# Side-chain substitutions in a minibinder against chorismate mutase

The surface covered by the binder lay mainly on helices of a chorismate mutase from Alphaproteobacteria and extended onto neighbouring loops. It combined prolines and aliphatic side chains with charged residues of both signs. The binder was a 72-residue miniprotein that faced this surface with two helices and the loop between them.

Target sequence: MSRLTHDEPGLHPVLPDDARSLDDIREGIDGIDRRMIELLALRLDYVQRAADFKPDLASVPAPERVRAMLDDRAEWAASLGLSSDFIAPLFAQVSEWFIRQQVAHWPDRNPVTRESKSGTTSASGVDN

Starting binder sequence: GRELVKRLERRAINSKEMADVYLAEAKKTGDRGAASFLSRLSTHFAAEHPKSLRHYRRELRAYEREMRRLGL

A model of the two together, with the target as the first chain:
Amino acid sequence: MSRLTHDEPGLHPVLPDDARSLDDIREGIDGIDRRMIELLALRLDYVQRAADFKPDLASVPAPERVRAMLDDRAEWAASLGLSSDFIAPLFAQVSEWFIRQQVAHWPDRNPVTRESKSGTTSASGVDN
Amino acid sequence: GRELVKRLERRAINSKEMADVYLAEAKKTGDRGAASFLSRLSTHFAAEHPKSLRHYRRELRAYEREMRRLGL
């Protein structure tokens, strides 16, 4: 088996075209799923840190930011050959769960000073 | 202790506030997808509020009993 080209050390299953058995495919899928869970854990860290920059709980996201995010994710999916009908509901669920975590975390946040606050108000940028 | 009780009180207050905020936002938007999303969040926090309130009350009663036992 040759090494994969996705540049992740130590956990690189063979690429799909290089697979020689169902076990190779299962290992590949397991590796992807582990990486996806790792990225969600990192996303949680960003979401909890974002609470430190927010002035109050009511600044947790506006409907327009959620809609923009879902539209962007659907567009990304289409550019990669994935169904928007699958990806849009998936990221709605992701966003919903992470909002719940940020609200639950809120009493334990460490608010930052004015000079440390981000002034970014990009409509497509998510912070939950 | 006292810090636990304060944290639980804040969580109960926050769940009620977010239930109300998301319900109001759901009613204001004309986008059905966004309204559905916000309504689900409101429902989640509305269901969490009585649970968080019961947890807070239980720990508050335990804290008050301990304070009486200690003469404080």
């Amino acid at each position: 088996m040759s090494r994969l080209t996705h540049d992740e050390p130590g956990l690189h299953p063979v690429l799909p075209d290089d697979a020689r058995s169902l076990d190779d495919i299962r290992e590949g899928i397991d590796g992807i799923d582990r990486r996806m869970i790792e990225l969600l854990a990192l996303r949680l860290d960003y979401v909890q840190r974002a609470a430190d920059f927010k002035p109050d709980l009511a600044s947790v996201p506006a409907p327009e930011r959620v809609r923009a995010m879902l539209d962007d994710r659907a567009e990304w999916a289409a550019s990669l050959g994935l169904s928007s009908d699958f990806i849009a509901p998936l990221f709605a669920q992701v966003s919903e769960w992470f909002i719940r975590q940020q609200v639950a975390h809120w009493p334990d946040r460490n608010p930052v000073t004015r000079e440390s606050k981000s002034g970014t108000t990009s409509a497509s940028g998510v912070d939950n | 202790g006292r810090e636990l009780v304060k944290r639980l009180e804040r969580r109960a207050i926050n769940s009620k506030e977010m239930a109300d905020v998301y319900l109001a936002e759901a009613k204001k938007t004309g986008d059905r997808g966004a309204a559905s999303f916000l309504s689900r969040l409101s429902t989640h926090f509305a269901a969490e509020h009585p649970k968080s309130l019961r947890h807070y009350r239980r720990e508050l009663r335990a804290y008050e009993r301990e304070m009486r036992r200690l003469g404080l």

All structures were computed, and every effect on binding was a judgement drawn from a model's assessment of the predicted interface, with nothing measured. The variants formed a ranked series, each made from the best design so far and compared with it. Substituted residues always belonged to the binder.

## 1. Phe37 to Leu

In the starting design, Phe37 on the binder's second helix rested against Val66, Ala92, Ser95, Glu96 and Ile99 of the target. Replacing it with leucine gave a predicted gain, and the substitution was carried forward.

Leu37 touched target Pro63 and Glu96, and the binder shifted. Its Asn14 and Met18 met target Pro107 in place of Arg10, and its Val21 reached target Ala58, while Asn14 left target Leu57 and Tyr22 left target Ile99. The smaller side chain may have allowed the whole binder to settle more favourably.

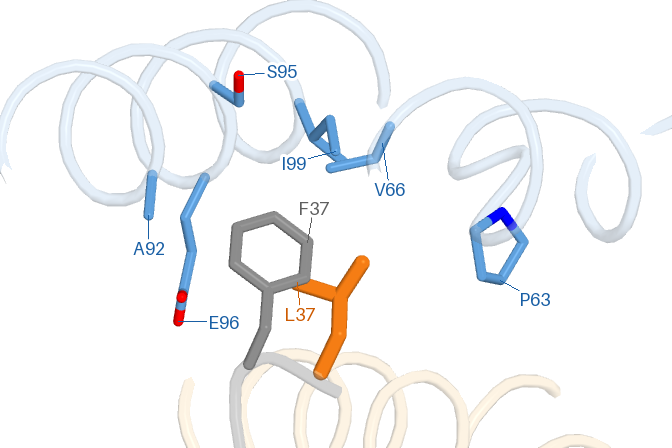
Phe37 to Leu, with the old side chain in gray, the new one in orange, and target Pro63, Val66, Ala92, Ser95, Glu96 and Ile99 in blue. Throughout, dashed lines are the polar contacts of just the one model drawn; the description keeps to bonds found in a majority of the models.

## 2. Arg10 to Tyr, Arg11 to His and Met18 to Leu

These substitutions all fell on the first helix. Arg10 had grazed target Asp108, Arg11 had formed a salt bridge with it, and Met18 had lain against target Leu57, Val103 and Pro107. The result was a large predicted loss, and the variant was set aside.

The binder could not be placed reliably. Removing positive charge near Asp108 or introducing a branched side chain at position 18 might have contributed, but the effects could not be separated.

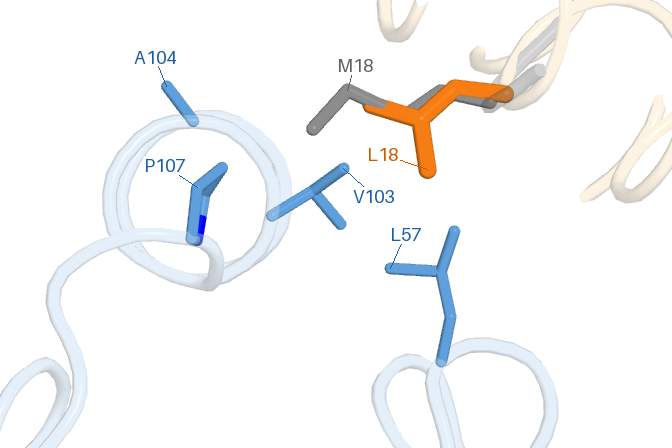
Met18 to Leu, laid onto the earlier pose beside target Leu57, Val103, Ala104 and Pro107.

## 3. Lys6 to Glu, Asn14 to Gln and Leu38 to Tyr

On the first helix, Lys6 had no persistent partner and Asn14 touched target Pro107; on the second, Leu38 covered target Pro61 and Pro63. A predicted loss followed their joint replacement, which was not retained.

The binding geometry became uncertain, so no contacts were available to show whether the charge reversal, the longer amide or the aromatic ring was responsible.

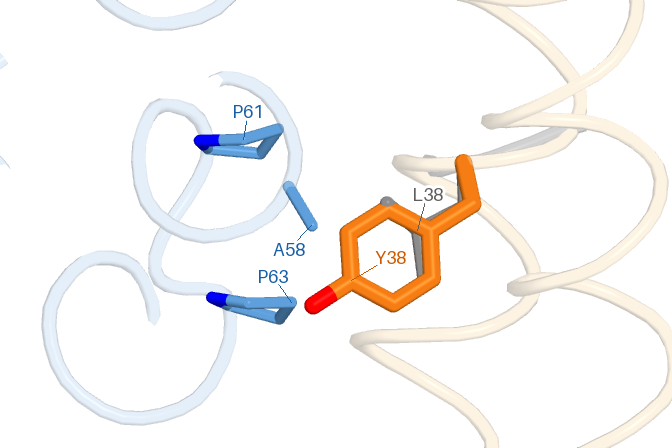
Leu38 to Tyr, superimposed on the earlier pose near target Ala58, Pro61 and Pro63.

## 4. Met18 to Ala, Thr43 to Ile and His44 to Tyr

Met18 contacted target Leu57, Val103 and Pro107. On the second helix, His44 leaned on target Arg100, whereas Thr43 made no lasting contact. Together, the substitutions produced a large predicted loss and were dropped.

No dependable pose emerged. Since the variant removed bulk from one helix and added it to the other, the loss could not be assigned to any single position.

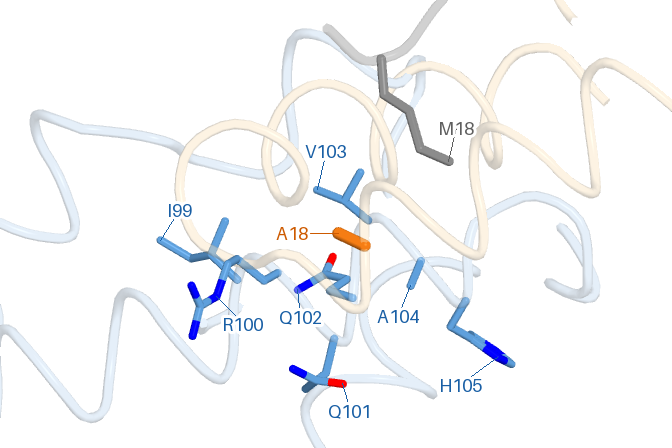
Met18 to Ala, overlaid on the earlier pose with target residues Ile99 through His105.

## 5. Arg10 to Asp, Tyr22 to Phe and Leu38 to Tyr

Arg10 only brushed target Asp108, and Leu38 sat against target Pro61 and Pro63. Tyr22, on the first helix, touched target Leu57, Pro61 and Val103 and hydrogen-bonded to the Leu57 backbone. This combination brought a large predicted gain and became the best design so far.

Asp10 formed a salt bridge with target Arg114, which also acquired a hydrogen bond from binder Asn14 and a salt bridge from binder Glu17. Phe22 preserved the ring's packing without the hydrogen bond, Tyr38 remained on the prolines, and Met18 reached target Ala104. An acid complements arginine, and aromatic faces pack well on proline rings, so either feature may have helped, although none of the substitutions was tested alone. Tyr38, also present in trial 3, was evidently acceptable in this setting.

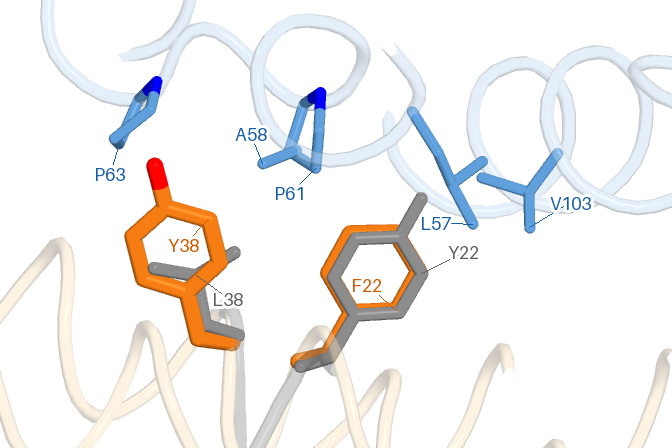
Tyr22 to Phe and Leu38 to Tyr near target Leu57, Ala58, Pro61, Pro63 and Val103, with the old binder laid onto the new pose.

## 6. Ile13 to Glu

Ile13, on the first helix, lay against target Arg114. Glutamate in its place led to a predicted loss, so isoleucine stayed.

Glu13 maintained the contact and added a salt bridge to Arg114, which left the outcome unexplained by contacts alone. With binder Asp10 and Glu17 already engaging that arginine, another carboxylate may have crowded the site with negative charge.

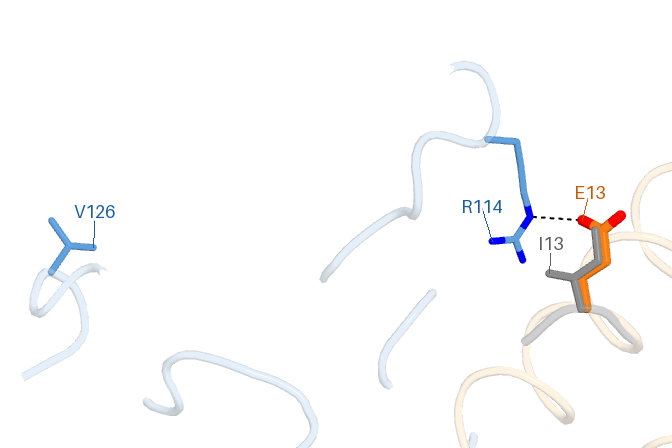
Ile13 to Glu, shown with target Arg114 and Val126.

## 7. Asp31 to Trp, Leu41 to Phe and Arg57 to Tyr

Asp31, in the binder's loop, formed a salt bridge with target Arg67. On the second helix, Leu41 nestled against target Pro61 and Ile99, while Arg57 had no regular partner. The predicted loss from these substitutions was large, and none was kept.

The variant lacked a well-defined position on the target. Tryptophan could not preserve the salt bridge, and phenylalanine may have been too bulky at position 41, but neither explanation was isolated.

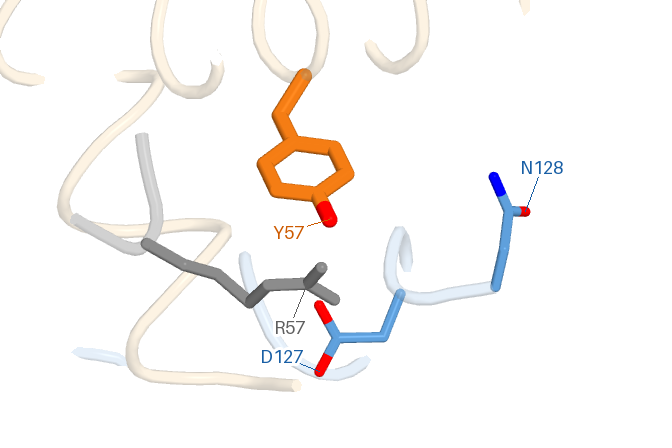
Arg57 to Tyr, placed on the earlier pose with target Asp127 and Asn128.

## 8. Glu9 to Lys, Met18 to Phe and Asp31 to Ala

Glu9, on the first helix, made no consistent target contact. Met18 touched target Leu57, Val103, Ala104 and Pro107, and Asp31 paired with target Arg67. The variant was discarded after a large predicted loss.

Its pose was too uncertain to interpret. As in trial 7, the loop had lost its acid, although a rigid ring at position 18 or the reversed charge at position 9 could equally have mattered.

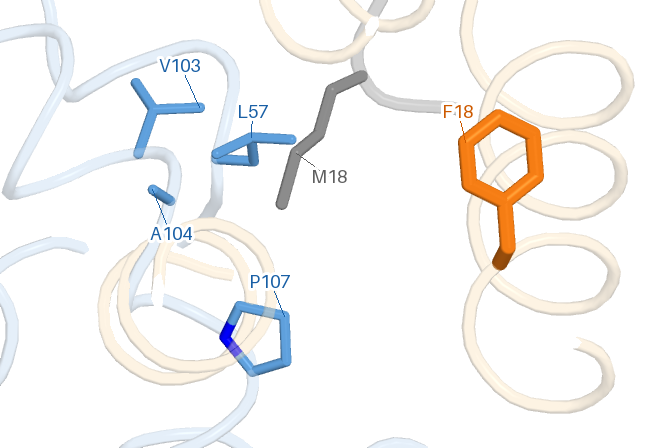
Met18 to Phe, superimposed on the earlier pose among target Leu57, Val103, Ala104 and Pro107.

## 9. His49 to Ser

His49 lay on the second helix without steadily touching the target. Exchanging it for serine resulted in a predicted loss, and histidine was retained.

Ser49 likewise found no partner, but the salt bridge between binder Asp10 and target Arg114 disappeared. The effect was presumably indirect, perhaps arising from altered packing between the binder's helices.

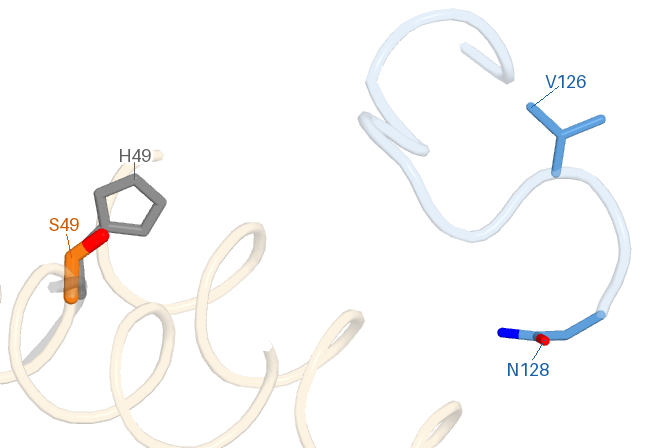
His49 to Ser, shown with target Val126 and Asn128.

## 10. Glu25 to Asp, Asp31 to Glu and Phe45 to Asp

Glu25 on the first helix touched target Ala58, Asp31 bridged to target Arg67, and Phe45 on the second helix covered target Arg100, Val103 and Ala104. A large predicted loss left the best design so far unchanged.

No trustworthy placement was obtained. Exchanging an aromatic ring for a small acid on a largely nonpolar patch seemed the likeliest cause, although the changes in length at positions 25 and 31 could not be excluded.

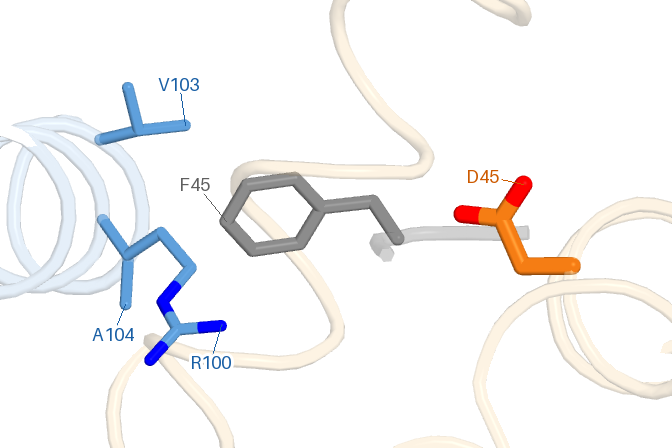
Phe45 to Asp, overlaid on the earlier pose beside target Arg100, Val103 and Ala104.

## 11. Glu9 to Thr

Glu9, which had no stable contact with the target, was here replaced alone. Threonine caused a large predicted loss and was not adopted.

Thr9 made no steady contact either, yet binder Asp10, Asn14 and Glu17 all lost their polar interactions with target Arg114. Threonine branches at its β-carbon and favours helices less than glutamate does, so it may have disturbed this segment. Reduced negative charge near the arginine was another possibility, consistent with the lysine variant in trial 8.

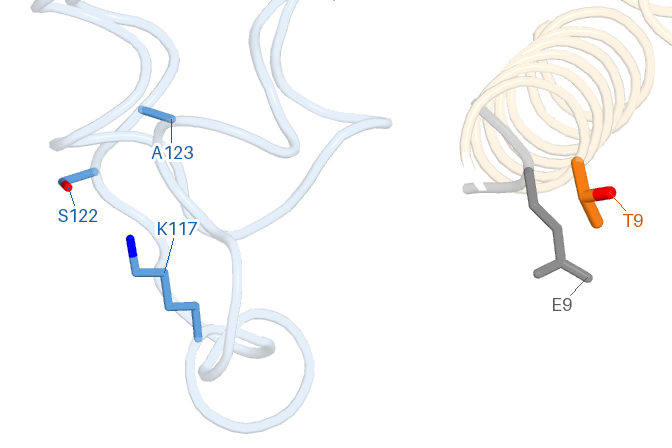
Glu9 to Thr, shown with target Lys117, Ser122 and Ala123.

## 12. Arg40 to His

From the second helix, Arg40 lay along target Glu96 and formed a salt bridge with it. Histidine registered a predicted loss, leaving arginine in place.

His40 still touched Glu96, but through a hydrogen bond, and binder Leu37 gained contact with target Ile99. A shorter, mostly neutral side chain probably could not make up for the charge pairing.

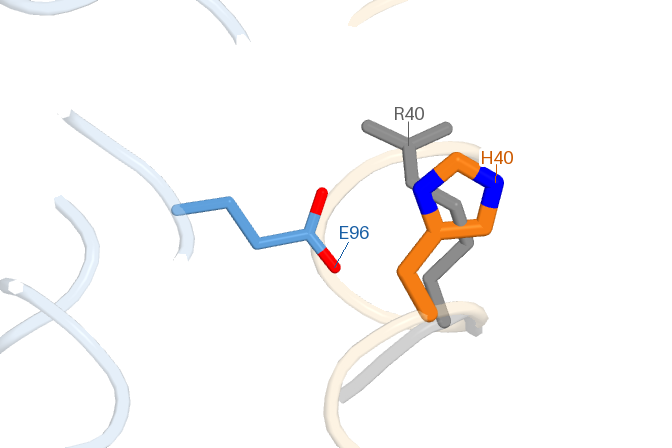
Arg40 to His beside target Glu96.

## 13. Ile13 to Val, Leu37 to Tyr and Leu41 to Pro

Before substitution, Ile13 contacted target Arg114, Leu37 met target Pro63 and Glu96, and Leu41 met target Pro61 and Ile99. The set incurred a large predicted loss and went no further.

The binder's placement was unresolved. Proline lacks the backbone amide hydrogen needed within a helix and may have distorted the second one. Tyrosine also restored the aromatic bulk removed in trial 1, so the cause remained ambiguous.

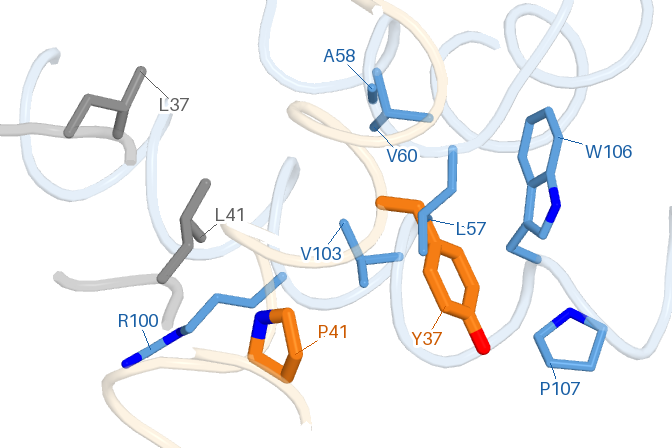
Leu37 to Tyr and Leu41 to Pro, laid onto the earlier pose with target Leu57, Ala58, Val60, Arg100, Val103, Trp106 and Pro107.

## 14. Asn14 to Arg

Asn14 rested on target Pro107 and hydrogen-bonded to target Arg114. With arginine at this position there was a predicted loss, and asparagine was kept.

The new side chain still reached Pro107, but the hydrogen bond vanished, as did the salt bridge from binder Glu17 to Arg114. A long, positive side chain plausibly repelled the target's arginine or competed with it for Glu17.

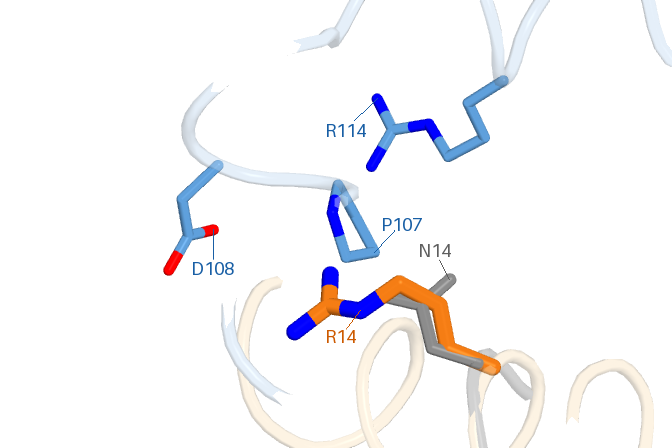
Asn14 to Arg near target Pro107, Asp108 and Arg114, with the old binder laid onto the new pose.

## 15. Met18 to Ile

Met18 spanned target Leu57, Val103, Ala104 and Pro107. Isoleucine, similar in size and also nonpolar, gave a large predicted loss and was rejected.

Ile18 reached only Leu57 and Val103, and binder Asp10 lost its salt bridge with target Arg114. Bulk close to the backbone may have fitted poorly where flexible methionine could adapt, disturbing the seating of the first helix.

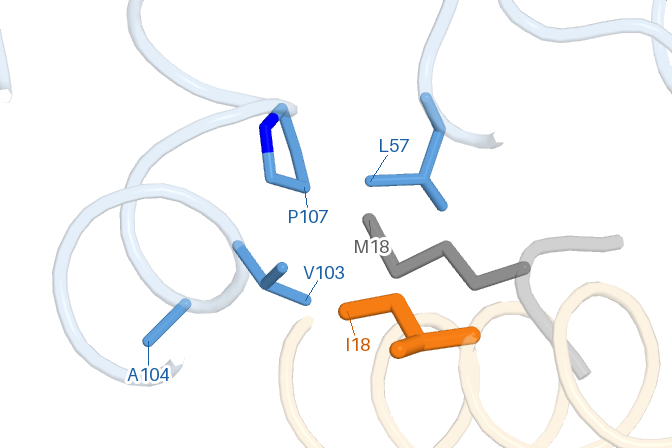
Met18 to Ile among target Leu57, Val103, Ala104 and Pro107.

## 16. Asp10 to Thr

Asp10 was joined to target Arg114 by a salt bridge. Its substitution by threonine yielded a predicted loss, so aspartate remained.

Thr10 had no lasting target contact. Because this substitution stood alone, it supported the inference that the charge pair was useful and had contributed to the outcome of trial 5.

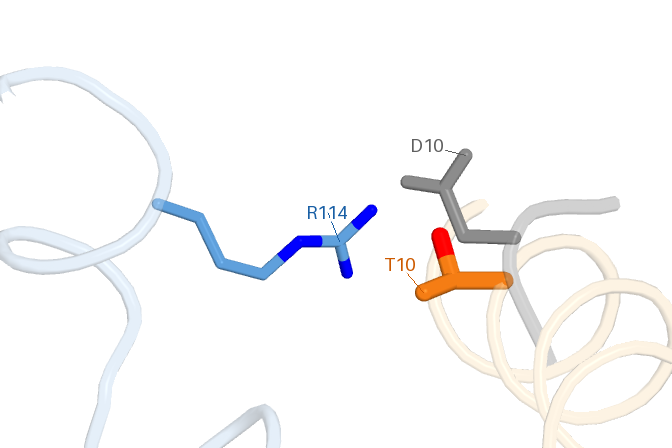
Asp10 to Thr beside target Arg114.

## 17. Met18 to Ala

Met18, still in contact with target Leu57, Val103, Ala104 and Pro107, was shortened to alanine with no accompanying substitution. The outcome was a predicted gain, and alanine was carried forward.

Ala18 only skimmed Leu57 and Val103, and the pose shifted. Binder Asp10 and Ile13 reached target Val112, while binder Lys6 approached the like-charged target Arg114. Binder Asn14 and Glu17 gave up their polar interactions with Arg114, and binder Val21 left target Leu57.

These mixed changes did not clearly explain the gain. A small, helix-favouring residue may have permitted a seating that branched or rigid side chains obstructed. The loss in trial 4 therefore probably reflected the accompanying substitutions or the earlier background.

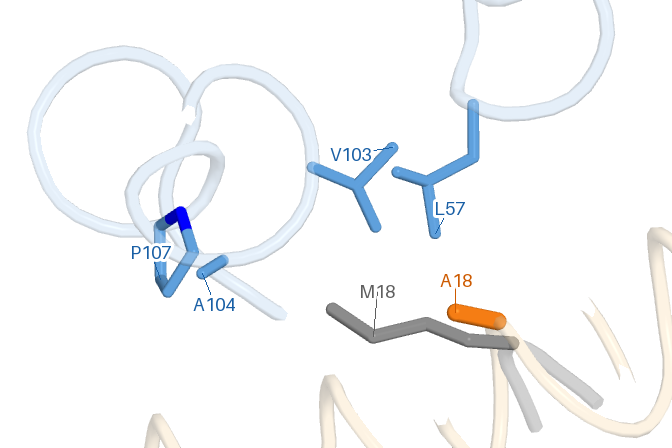
Met18 to Ala among target Leu57, Val103, Ala104 and Pro107.

## The resulting design and the target's preferences

The variant from trial 17 ranked highest overall, with a large predicted gain over the start. It carried Arg10 to Asp, Met18 to Ala, Tyr22 to Phe, Phe37 to Leu and Leu38 to Tyr.

Final binder sequence: GRELVKRLEDRAINSKEAADVFLAEAKKTGDRGAASLYSRLSTHFAAEHPKSLRHYRRELRAYEREMRRLGL

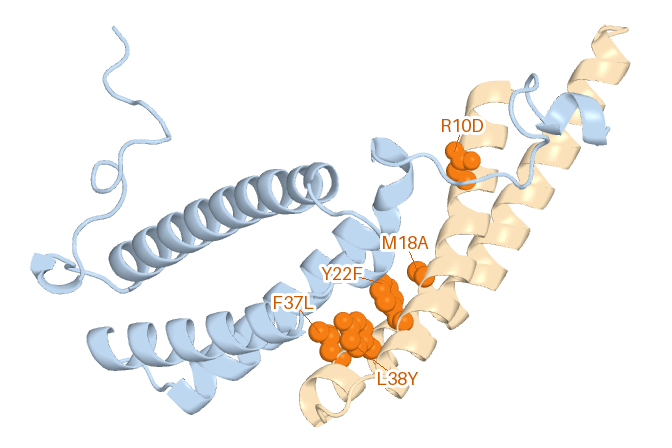
The final complex, with the target in pale blue, the binder in pale orange and the side chains that differ from the start as orange spheres.

The predictions favoured a largely nonpolar centre. Binder Phe22 covered target Leu57, Pro61 and Val103; Tyr38 lay on target Pro61 and Pro63; Leu41 met target Pro61, Ile99 and Arg100; and Phe45 covered target Arg100, Val103 and Ala104. These positions were changed only in combinations, so their individual requirements remained tentative. Single substitutions gave firmer support for leucine over phenylalanine at position 37, and for alanine over methionine, and especially over isoleucine, at position 18.

Around this centre, the predictions favoured complementary charges: binder Glu9 and Asp10 both paired with target Arg114 in the final model, Arg40 with target Glu96 and, on less direct evidence, Asp31 with target Arg67. They also favoured keeping binder Ile13 against target Val112, Asn14 against target Pro107 and the Val103 backbone, and His49 despite its lack of a target partner. The changes to avoid, by the same predictions, were removing those paired charges, adding an acid at position 13 or arginine at 14, and placing β-branched residues at 9 or 18. Proline at 41 and an acid at 45 were probably unfavourable as well.